# Minibinder design against a DUF2442 domain-containing protein

The target is a DUF2442 domain-containing protein from Clostridia.

Target sequence: MIPPALIQVYADKERDYAIICQFVDGKVTRYDMKKLLYGVFEPLRDKEVFKNTLTILDNTAAWDLTGKRDETNCLTIDPWTLYNAEDITSDMIH

Starting binder: MSELTAYFVERARPYFSPKDVERIRVEMEFLERMSPKARERMIRMLEEGDPNQFELESPESEEARREALERLARLLLEYLRRIEEEENA

This is the structural model for those sequences.
């Protein structure tokens, strides 16, 4: 069972090392990675890398560090983790 | 779907796949529901050229993908400005 499709992702301008995820069902979440930037994620400590390599690949958030859009070599987040992150939908809409 | 959203969806249709057009429609309906503060932030983000990643059906090249994202950003910015004008009227 898969979550609703992720249609837009971008770095949060108000919280360093967080991303905003918009799903096709209208849900919007914020995923805060500040405490996870070690190991394979260490390159993302550079704020420009965090912001500028972020993309959607294979229906989830990915960081394409090589620029090749090769899903087997991008840093990715489980789509359920993104969908179940902090729900900020009500903060975004009336 | 509002008449404004329908107008902008039809403007997108020649430049995007049917799957992408449907996702653009969903995005525009969401933008219409955004609070004024959230929309203002999105307008500034689009105007400044900040990275904003939308999933597009696999364009044949990275150049084509970048061009499509730039076209989408311009379309969304125009749409947001039109919504703002209607709300401030």
């Amino acid at each position: 069972m898969i979550p609703p499709a992720l249609i837009q992702v971008y770095a949060d301008k108000e919280r360093d090392y967080a991303i905003i995820c918009q799903f096709v069902d209208g849900k919007v979440t914020r995923y805060d990675m500040k405490k996870l930037l070690y190991g394979v994620f260490e390159p993302l400590r550079d704020k420009e890398v965090f912001k500028n390599t972020l993309t959607i690949l294979d229906n989830t958030a990915a960081w394409d560090l090589t620029g090749k859009r090769d899903e087997t070599n991008c840093l990715t987040i489980d789509p359920w983790t993104l969908y179940n992150a902090e729900d900020i939908t009500s903060d975004m809409i009336h | 779907m509002s008449e404004l959203t329908a107008y902008f969806v039809e403007r997108a249709r020649p430049y995007f796949s049917p799957k992408d057009v449907e996702r653009i429609r969903v995005e525009m309906e969401f933008l219409e529901r955004m609070s004024p503060k959230a929309r203002e932030r999105m307008i500034r983000m689009l105007e400044e050229g900040d990275p904003n990643q939308f999933e597009l059906e696999s364009p044949e090249s990275e150049e084509a993908r970048r061009e499509a994202l730039e076209r989408l950003a311009r379309l969304l910015l125009e749409y947001l400005r039109r919504i703002e004008e209607e709300e401030n009227a």

All structures and binding changes described here are computed predictions, not measurements.

Round 1. Owing to V26W, D50L and R65L, the complex is predicted to weaken greatly. In the starting binder, Val26 rests against target Ile7 and Val24, Asp50 pairs with target Lys13, and Arg65 hydrogen-bonds to target Thr55. The variant cannot be placed reliably on the target. Tryptophan may be too bulky at 26, but no single cause is established. The starting design remains the baseline.

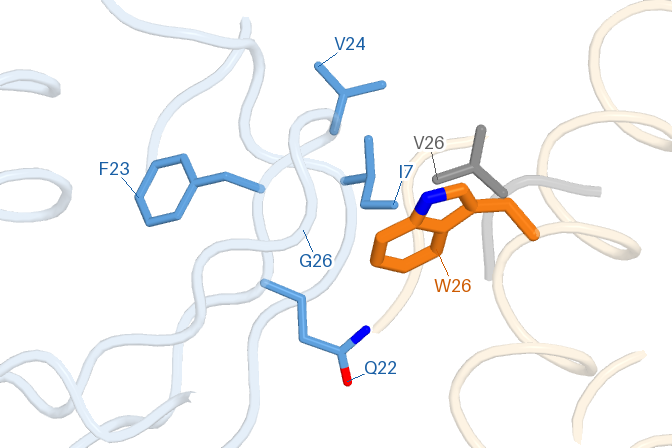
V26W near target Ile7 and Val24, with the old side chain gray, the new one orange and target residues blue. Only one of the repeated predictions is pictured each time, with dashes for its possible hydrogen bonds; a bond that most other predictions lack is treated as absent in the text.

Round 2. Relative to the baseline, F30E, R41W and M42F sharply weaken the predicted association. No dependable bound arrangement emerges. Binder Phe30 originally covers target Gln22, Val28 and Ile93, a largely nonpolar patch that probably suits a carboxylate poorly. Larger rings also replace the side chains meeting target Glu14 and Tyr10, so the cost may be shared.

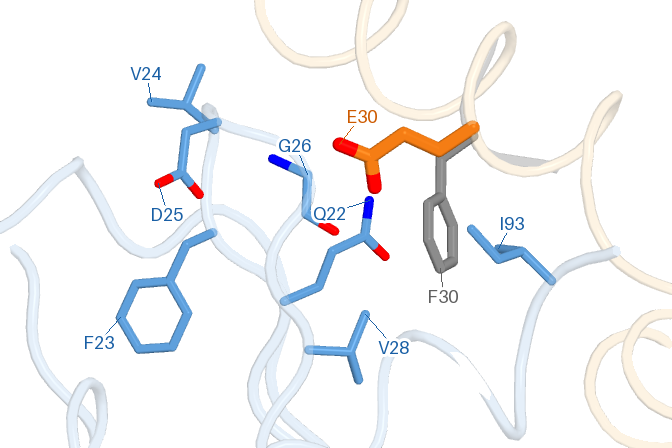
F30E, overlaid on the earlier design's pose, near target Gln22, Val28 and Ile93.

Round 3. In silico, R23S, R41M and E48L should leave affinity about the same. Binder Ser23 only grazes target Ile7, and the salt bridges from binder Arg41 to target Glu14 and from binder Glu48 to target Lys13 disappear. The new methionine leans on target Tyr10 and Lys13. Either those charge pairs contribute little or new contacts compensate. The baseline stays.

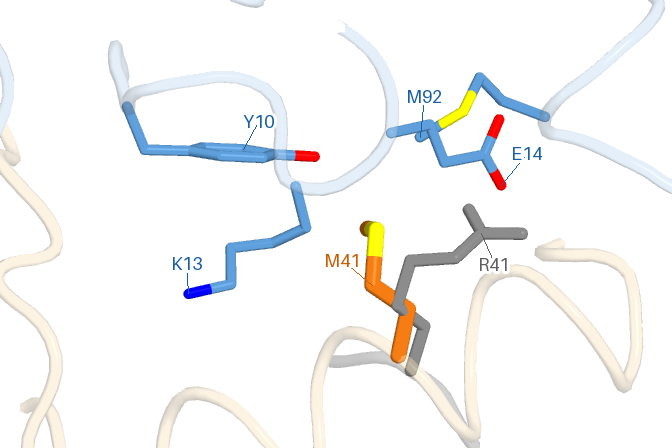
R41M among target Tyr10, Lys13 and Glu14.

Round 4. With E27Q and Q53N, the modelled complex strengthens. Binder Gln27 keeps the hydrogen bond to target Gln22 and adds one to Gln8. Binder Asn53 retains the backbone pairing with target strand residue Val9 and also bonds to the backbone of target Leu54, suggesting that the shorter amide fits well there. Either mutation could supply the gain, and both enter the baseline.

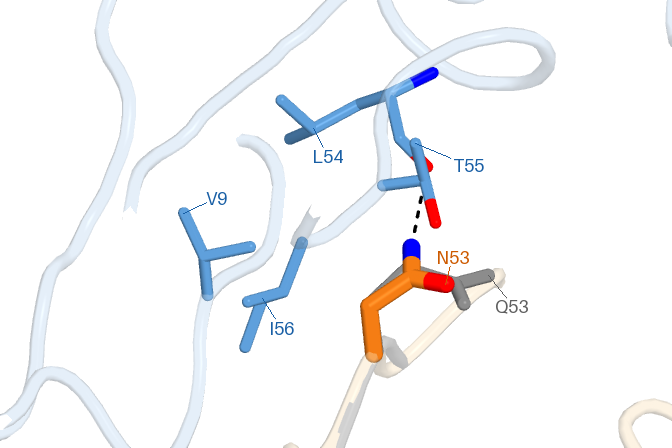
Q53N beside target Val9, Leu54 and Thr55.

Round 5. Compared with the baseline, F54Y and R65Q greatly weaken the computed association. Binder Tyr54 adds a hydrogen bond to target Gln8, but binder Asn52 stops resting against that residue. Binder Gln65 loses the bond to target Thr55 and hardly reaches target Arg69. A new hydrogen bond and relief of like charges apparently fail to offset the disruption.

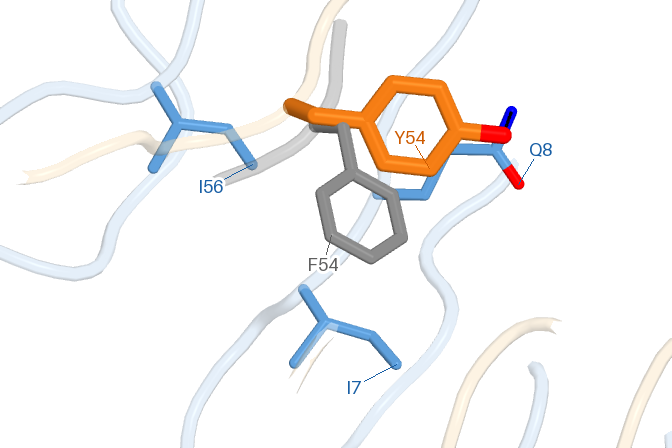
F54Y near target Ile7, Gln8 and Ile56.

Round 6. In silico, L46F, N52F and N53Q should lower affinity. Binder position 46 makes no lasting target contact either way. In the binder loop, Phe52 still lies against target Gln8 but loses the hydrogen bond, while Gln53 actually broadens its contacts around target Val9 and Thr55. The missing bond or a strained fit for the longer amide could be responsible.

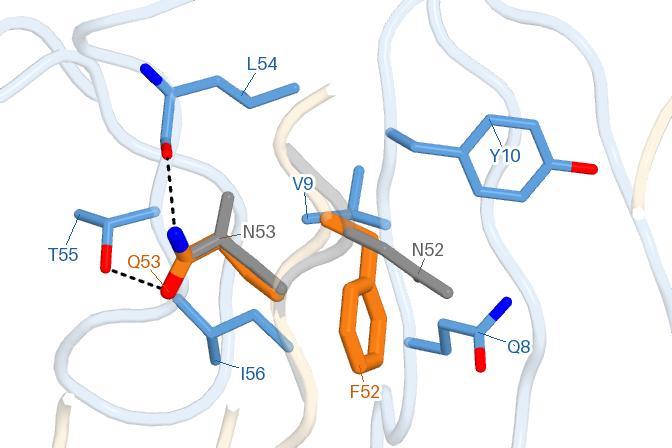
N53Q and N52F alongside target Gln8, Val9, Leu54 and Thr55.

Round 7. Owing to R33E and P51I, the complex is expected to become much weaker. Binder position 33 trades contact with target Ile93 for a backbone hydrogen bond to His94. Binder Pro51 sits against target Lys51 and Asn52, which isoleucine fails to engage. Proline restricts the backbone, so it may also help shape the binding loop.

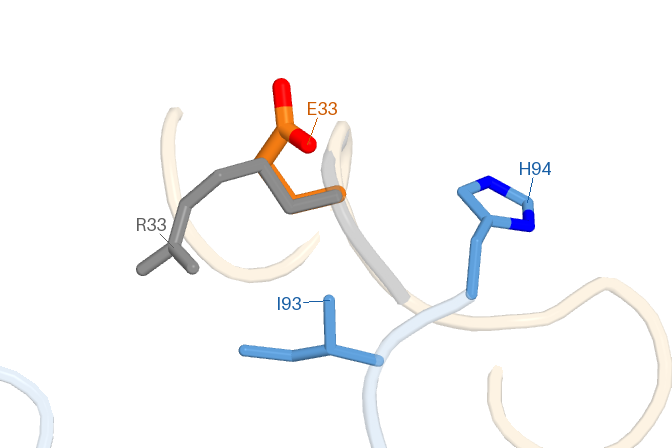
R33E next to target Ile93 and His94.

Round 8. Against the baseline, M34D, N53G and E62K severely weaken the predicted association, leaving the binder's placement uncertain. The earlier contacts suggest several liabilities. Aspartate brings charge near the target's nonpolar Met92 and Ile93, glycine removes the amide beside target Leu54, and lysine reverses the charge that pairs with target Arg69. Their effects cannot be separated.

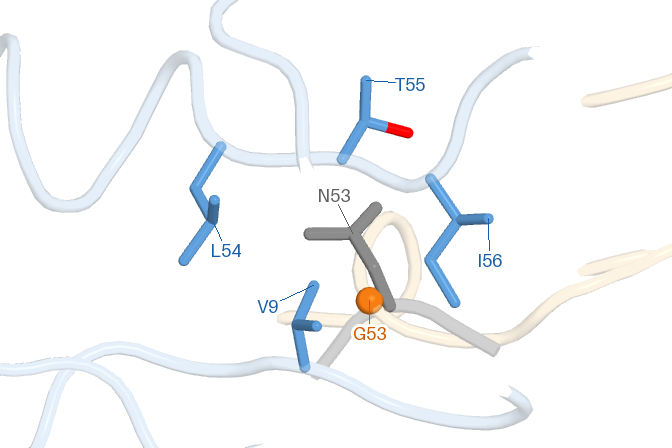
N53G near target Val9, Leu54 and Thr55.

Round 9. In silico, A38N, M42Q and E55N should raise affinity. In the binder's third helix, Asn38 bonds to the backbone of target Asp91 and Met92, while Gln42 replaces simple contact with target Tyr10 by a hydrogen bond. Binder Asn55 keeps its backbone pairing with target Ile7 and adds bonds to target Asn59 and the Leu6 backbone. Each amide finds a polar partner, plausibly explaining the joint gain. All three join the baseline.

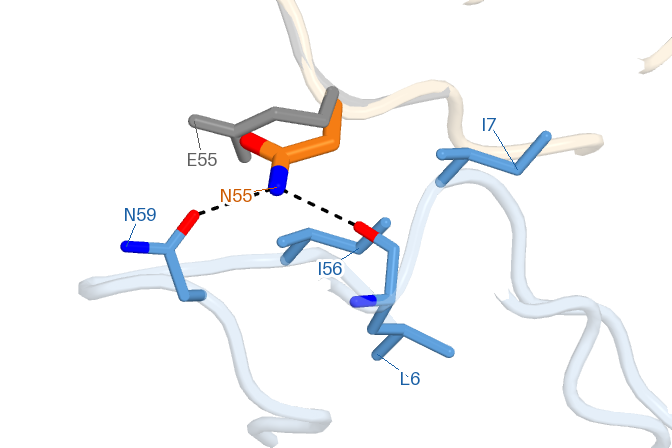
E55N among target Leu6, Ile7, Ile56 and Asn59.

Round 10. With R33Q, M45V and F54W, the modelled complex weakens substantially. Binder position 33 remains at the fringe of target Ile93. The shorter Val45 keeps target Lys13 but no longer reaches Tyr10, while binder Trp54 spreads from target Gln8 onto Ile7. Lost coverage of the tyrosine and an oversized ring in the loop are both possible causes.

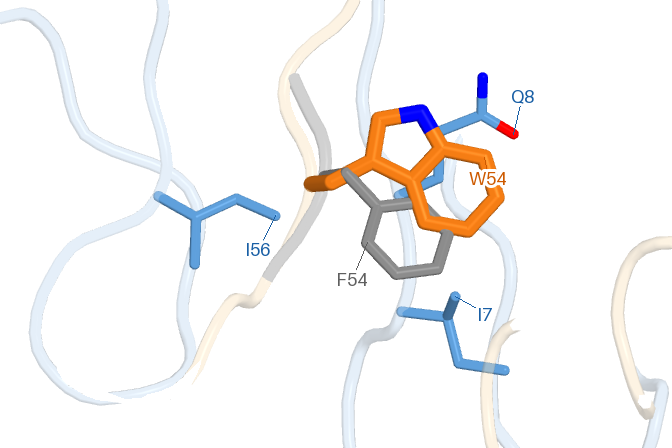
F54W beside target Ile7, Gln8 and Ile56.

Round 11. Relative to the baseline, F30I and N55V greatly weaken the predicted association. Binder Ile30 meets target Gln22 and Gly26 instead of the hydrophobic Val28, Met92 and Ile93. Binder Val55 still touches target Ile7 and Ile56 but makes none of the asparagine's hydrogen bonds, including the backbone pairing. Both losses look costly.

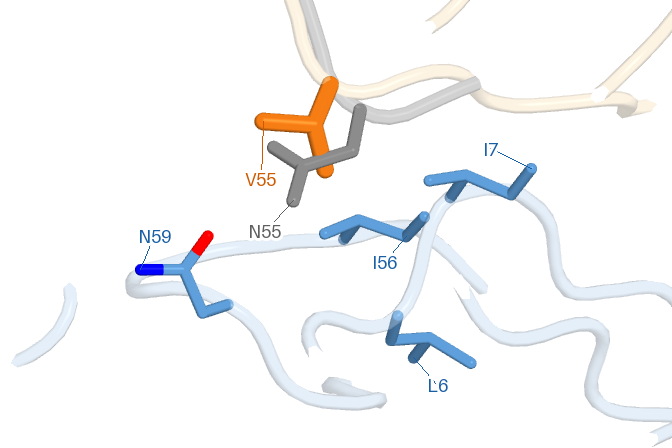
N55V near target Leu6, Ile7, Ile56 and Asn59.

Round 12. In silico, V26G and N53Q should lower affinity sharply. Glycine removes the binder side chain that nestles against target Ile7 and Val24. Binder Gln53 keeps only its backbone bond to target Val9, and binder Asp50 loses its salt bridges to target Lys13 and Lys51. Glutamine makes broader contacts in round 6, so its fit seems to depend on the surrounding mutations.

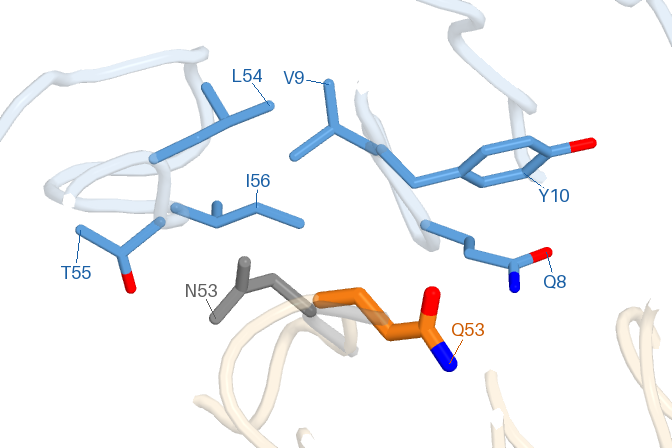
N53Q alongside target Val9, Leu54 and Thr55.

Round 13. With S35P and R41E, the complex is predicted to hold about as well as before. Proline, lacking a backbone NH, gives up the binder's pairing with target Met92 and Ile93 and rests against His94. Binder Glu41 forms a salt bridge with target Lys13, where arginine uses target Glu14. These adjacent opposite charges may let position 41 accept either sign. Neither mutation is kept.

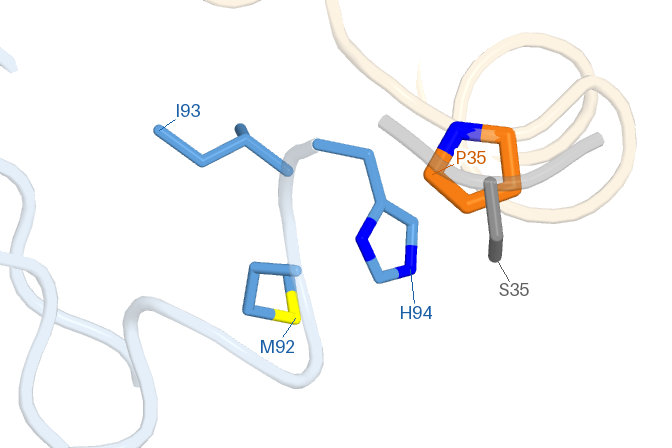
S35P beside target Met92, Ile93 and His94.

Round 14. Compared with the baseline, Q42T and R65E weaken the computed association. Binder Glu65 turns a like-charge encounter with target Arg69 into a salt bridge. However, binder Thr42 falls short of target Tyr10, and binder Asn38 loses its bond to the backbone of target Asp91. Those losses may outweigh any benefit from the charge pair.

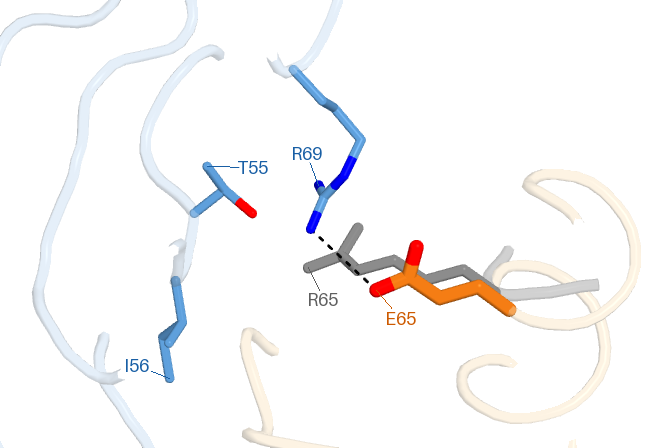
R65E near target Thr55, Ile56 and Arg69.

Round 15. In silico, R33G and R41F should reduce affinity. Binder Phe41 abandons the salt bridge to target Glu14 and lies against Tyr10 and Lys13, while binder Met45 and Asp50 lose their hold on that lysine. Since round 3 tolerates losing the same bridge, crowding by the ring or loosening of the second helix by glycine seems the likelier cause.

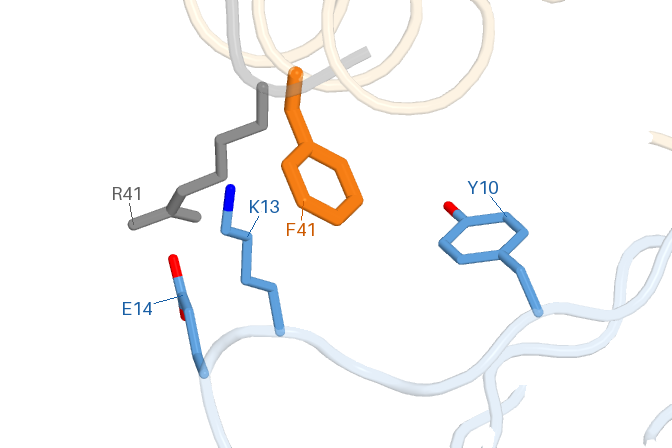
R41F among target Tyr10, Lys13 and Glu14.

Round 16. Owing to Q27S and D50Y, the modelled complex strengthens. Binder Tyr50 exchanges salt bridges for close contact with target Ala11, Lys13 and Lys51, plus a hydrogen bond to the Ala11 backbone. Lysine's long hydrocarbon stem can suit an aromatic ring. Binder Ser27 loses the bonds to target Gln8 and Gln22, yet the pair gains overall, with neither contribution isolated. Both enter the baseline.

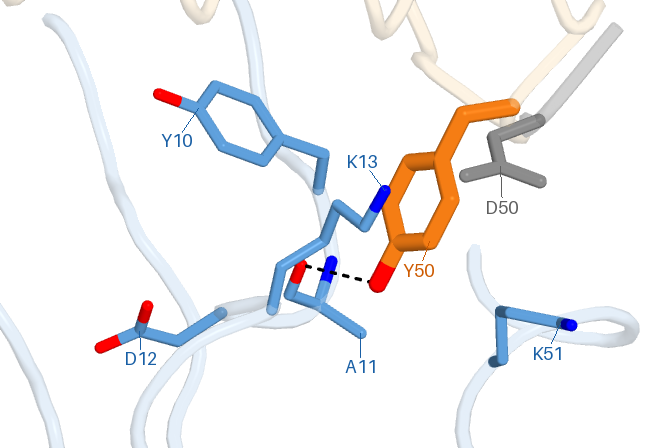
D50Y beside target Ala11, Lys13 and Lys51.

Round 17. Relative to the baseline, F30Y, Y50M and R65D greatly weaken the predicted association. Binder Tyr30 gains target Gln22 but loses Thr89 and Ile93, perhaps to accommodate its hydroxyl. Binder Met50 retains only target Lys51, without the bond to Ala11. Binder Asp65 makes no stable contact with target Arg69 despite its complementary charge, possibly because it is too short.

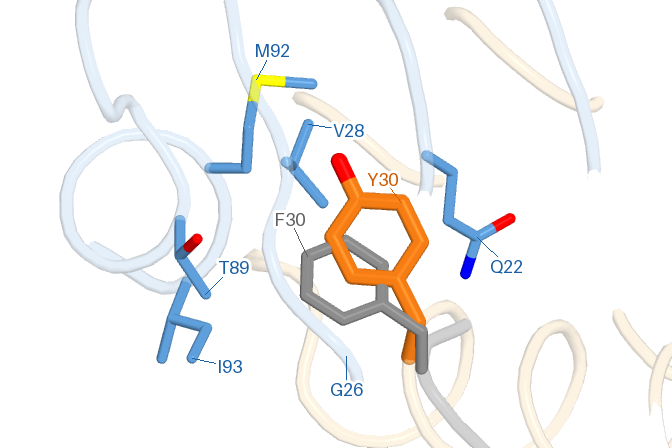
F30Y among target Gln22, Val28, Thr89, Met92 and Ile93.

Round 18. In silico, P51W and F54M should lower affinity steeply. Binder Trp51 loses the proline's contact with target Lys51, and binder Met54 only skims target Gln8. Binder Asn52 also loses its hydrogen bond to that glutamine, suggesting a wider disturbance of the loop. The baseline stays.

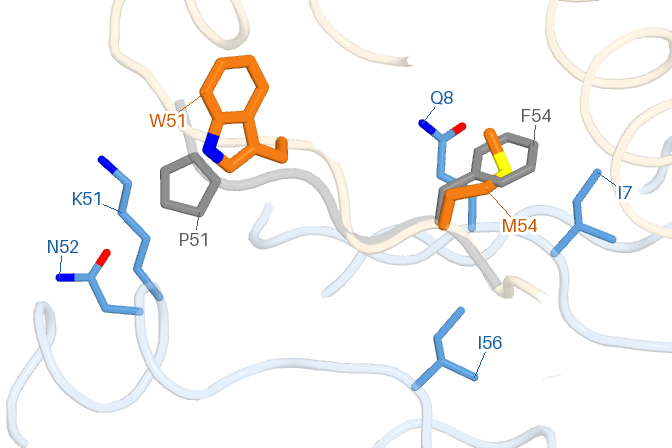
F54M and P51W near target Ile7, Gln8, Lys51 and Asn52.

The best design comes from round 16 and is predicted to bind far better than the start. It carries E27S (by way of glutamine), A38N, M42Q, D50Y, Q53N and E55N.

Final binder: MSELTAYFVERARPYFSPKDVERIRVSMEFLERMSPKNRERQIRMLEEGYPNNFNLESPESEEARREALERLARLLLEYLRRIEEEENA

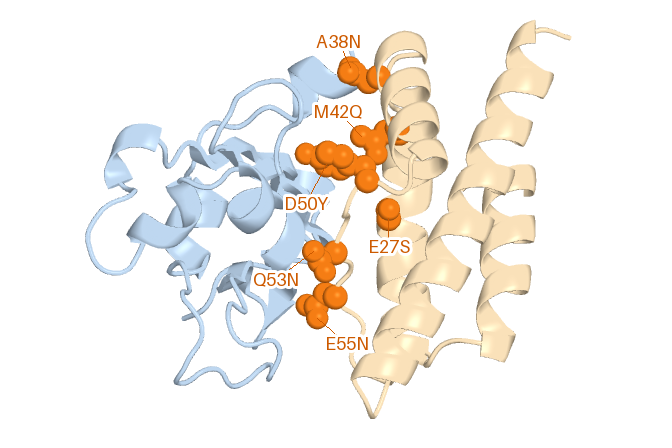
The final complex, with the target pale blue, the binder pale orange and side chains that differ from the start as orange spheres.

The predictions favor a binder whose loop at positions 50 to 55 closely follows the target strand from Ile7 to Ala11. In that loop, they prefer tyrosine at 50 against the target's lysines, proline at 51, and asparagine at 52 with phenylalanine at 54 against target Gln8. Asparagines at 53 and 55 combine backbone pairing with further hydrogen bonds.

On the binder's helices, the favored pattern is nonpolar Val26 against target Ile7 and Val24, Phe30 against target Val28, Met92 and Ile93, and Met45 over target Tyr10. Amides at binder positions 38 and 42 bond to the target's Met92 backbone and Tyr10, respectively. Binder positions 23, 27, 35 and 48 appear more forgiving, as does 41 when it is not aromatic.

The predictions argue against replacing binder Phe30 or Phe54, even with other aromatics, removing Pro51, resizing Val26 or Asn53, or stripping the amides from 42, 52 and 55. An added salt bridge or hydrogen bond does not by itself ensure a predicted gain. Because every round combines mutations, these preferences for individual positions remain inferences.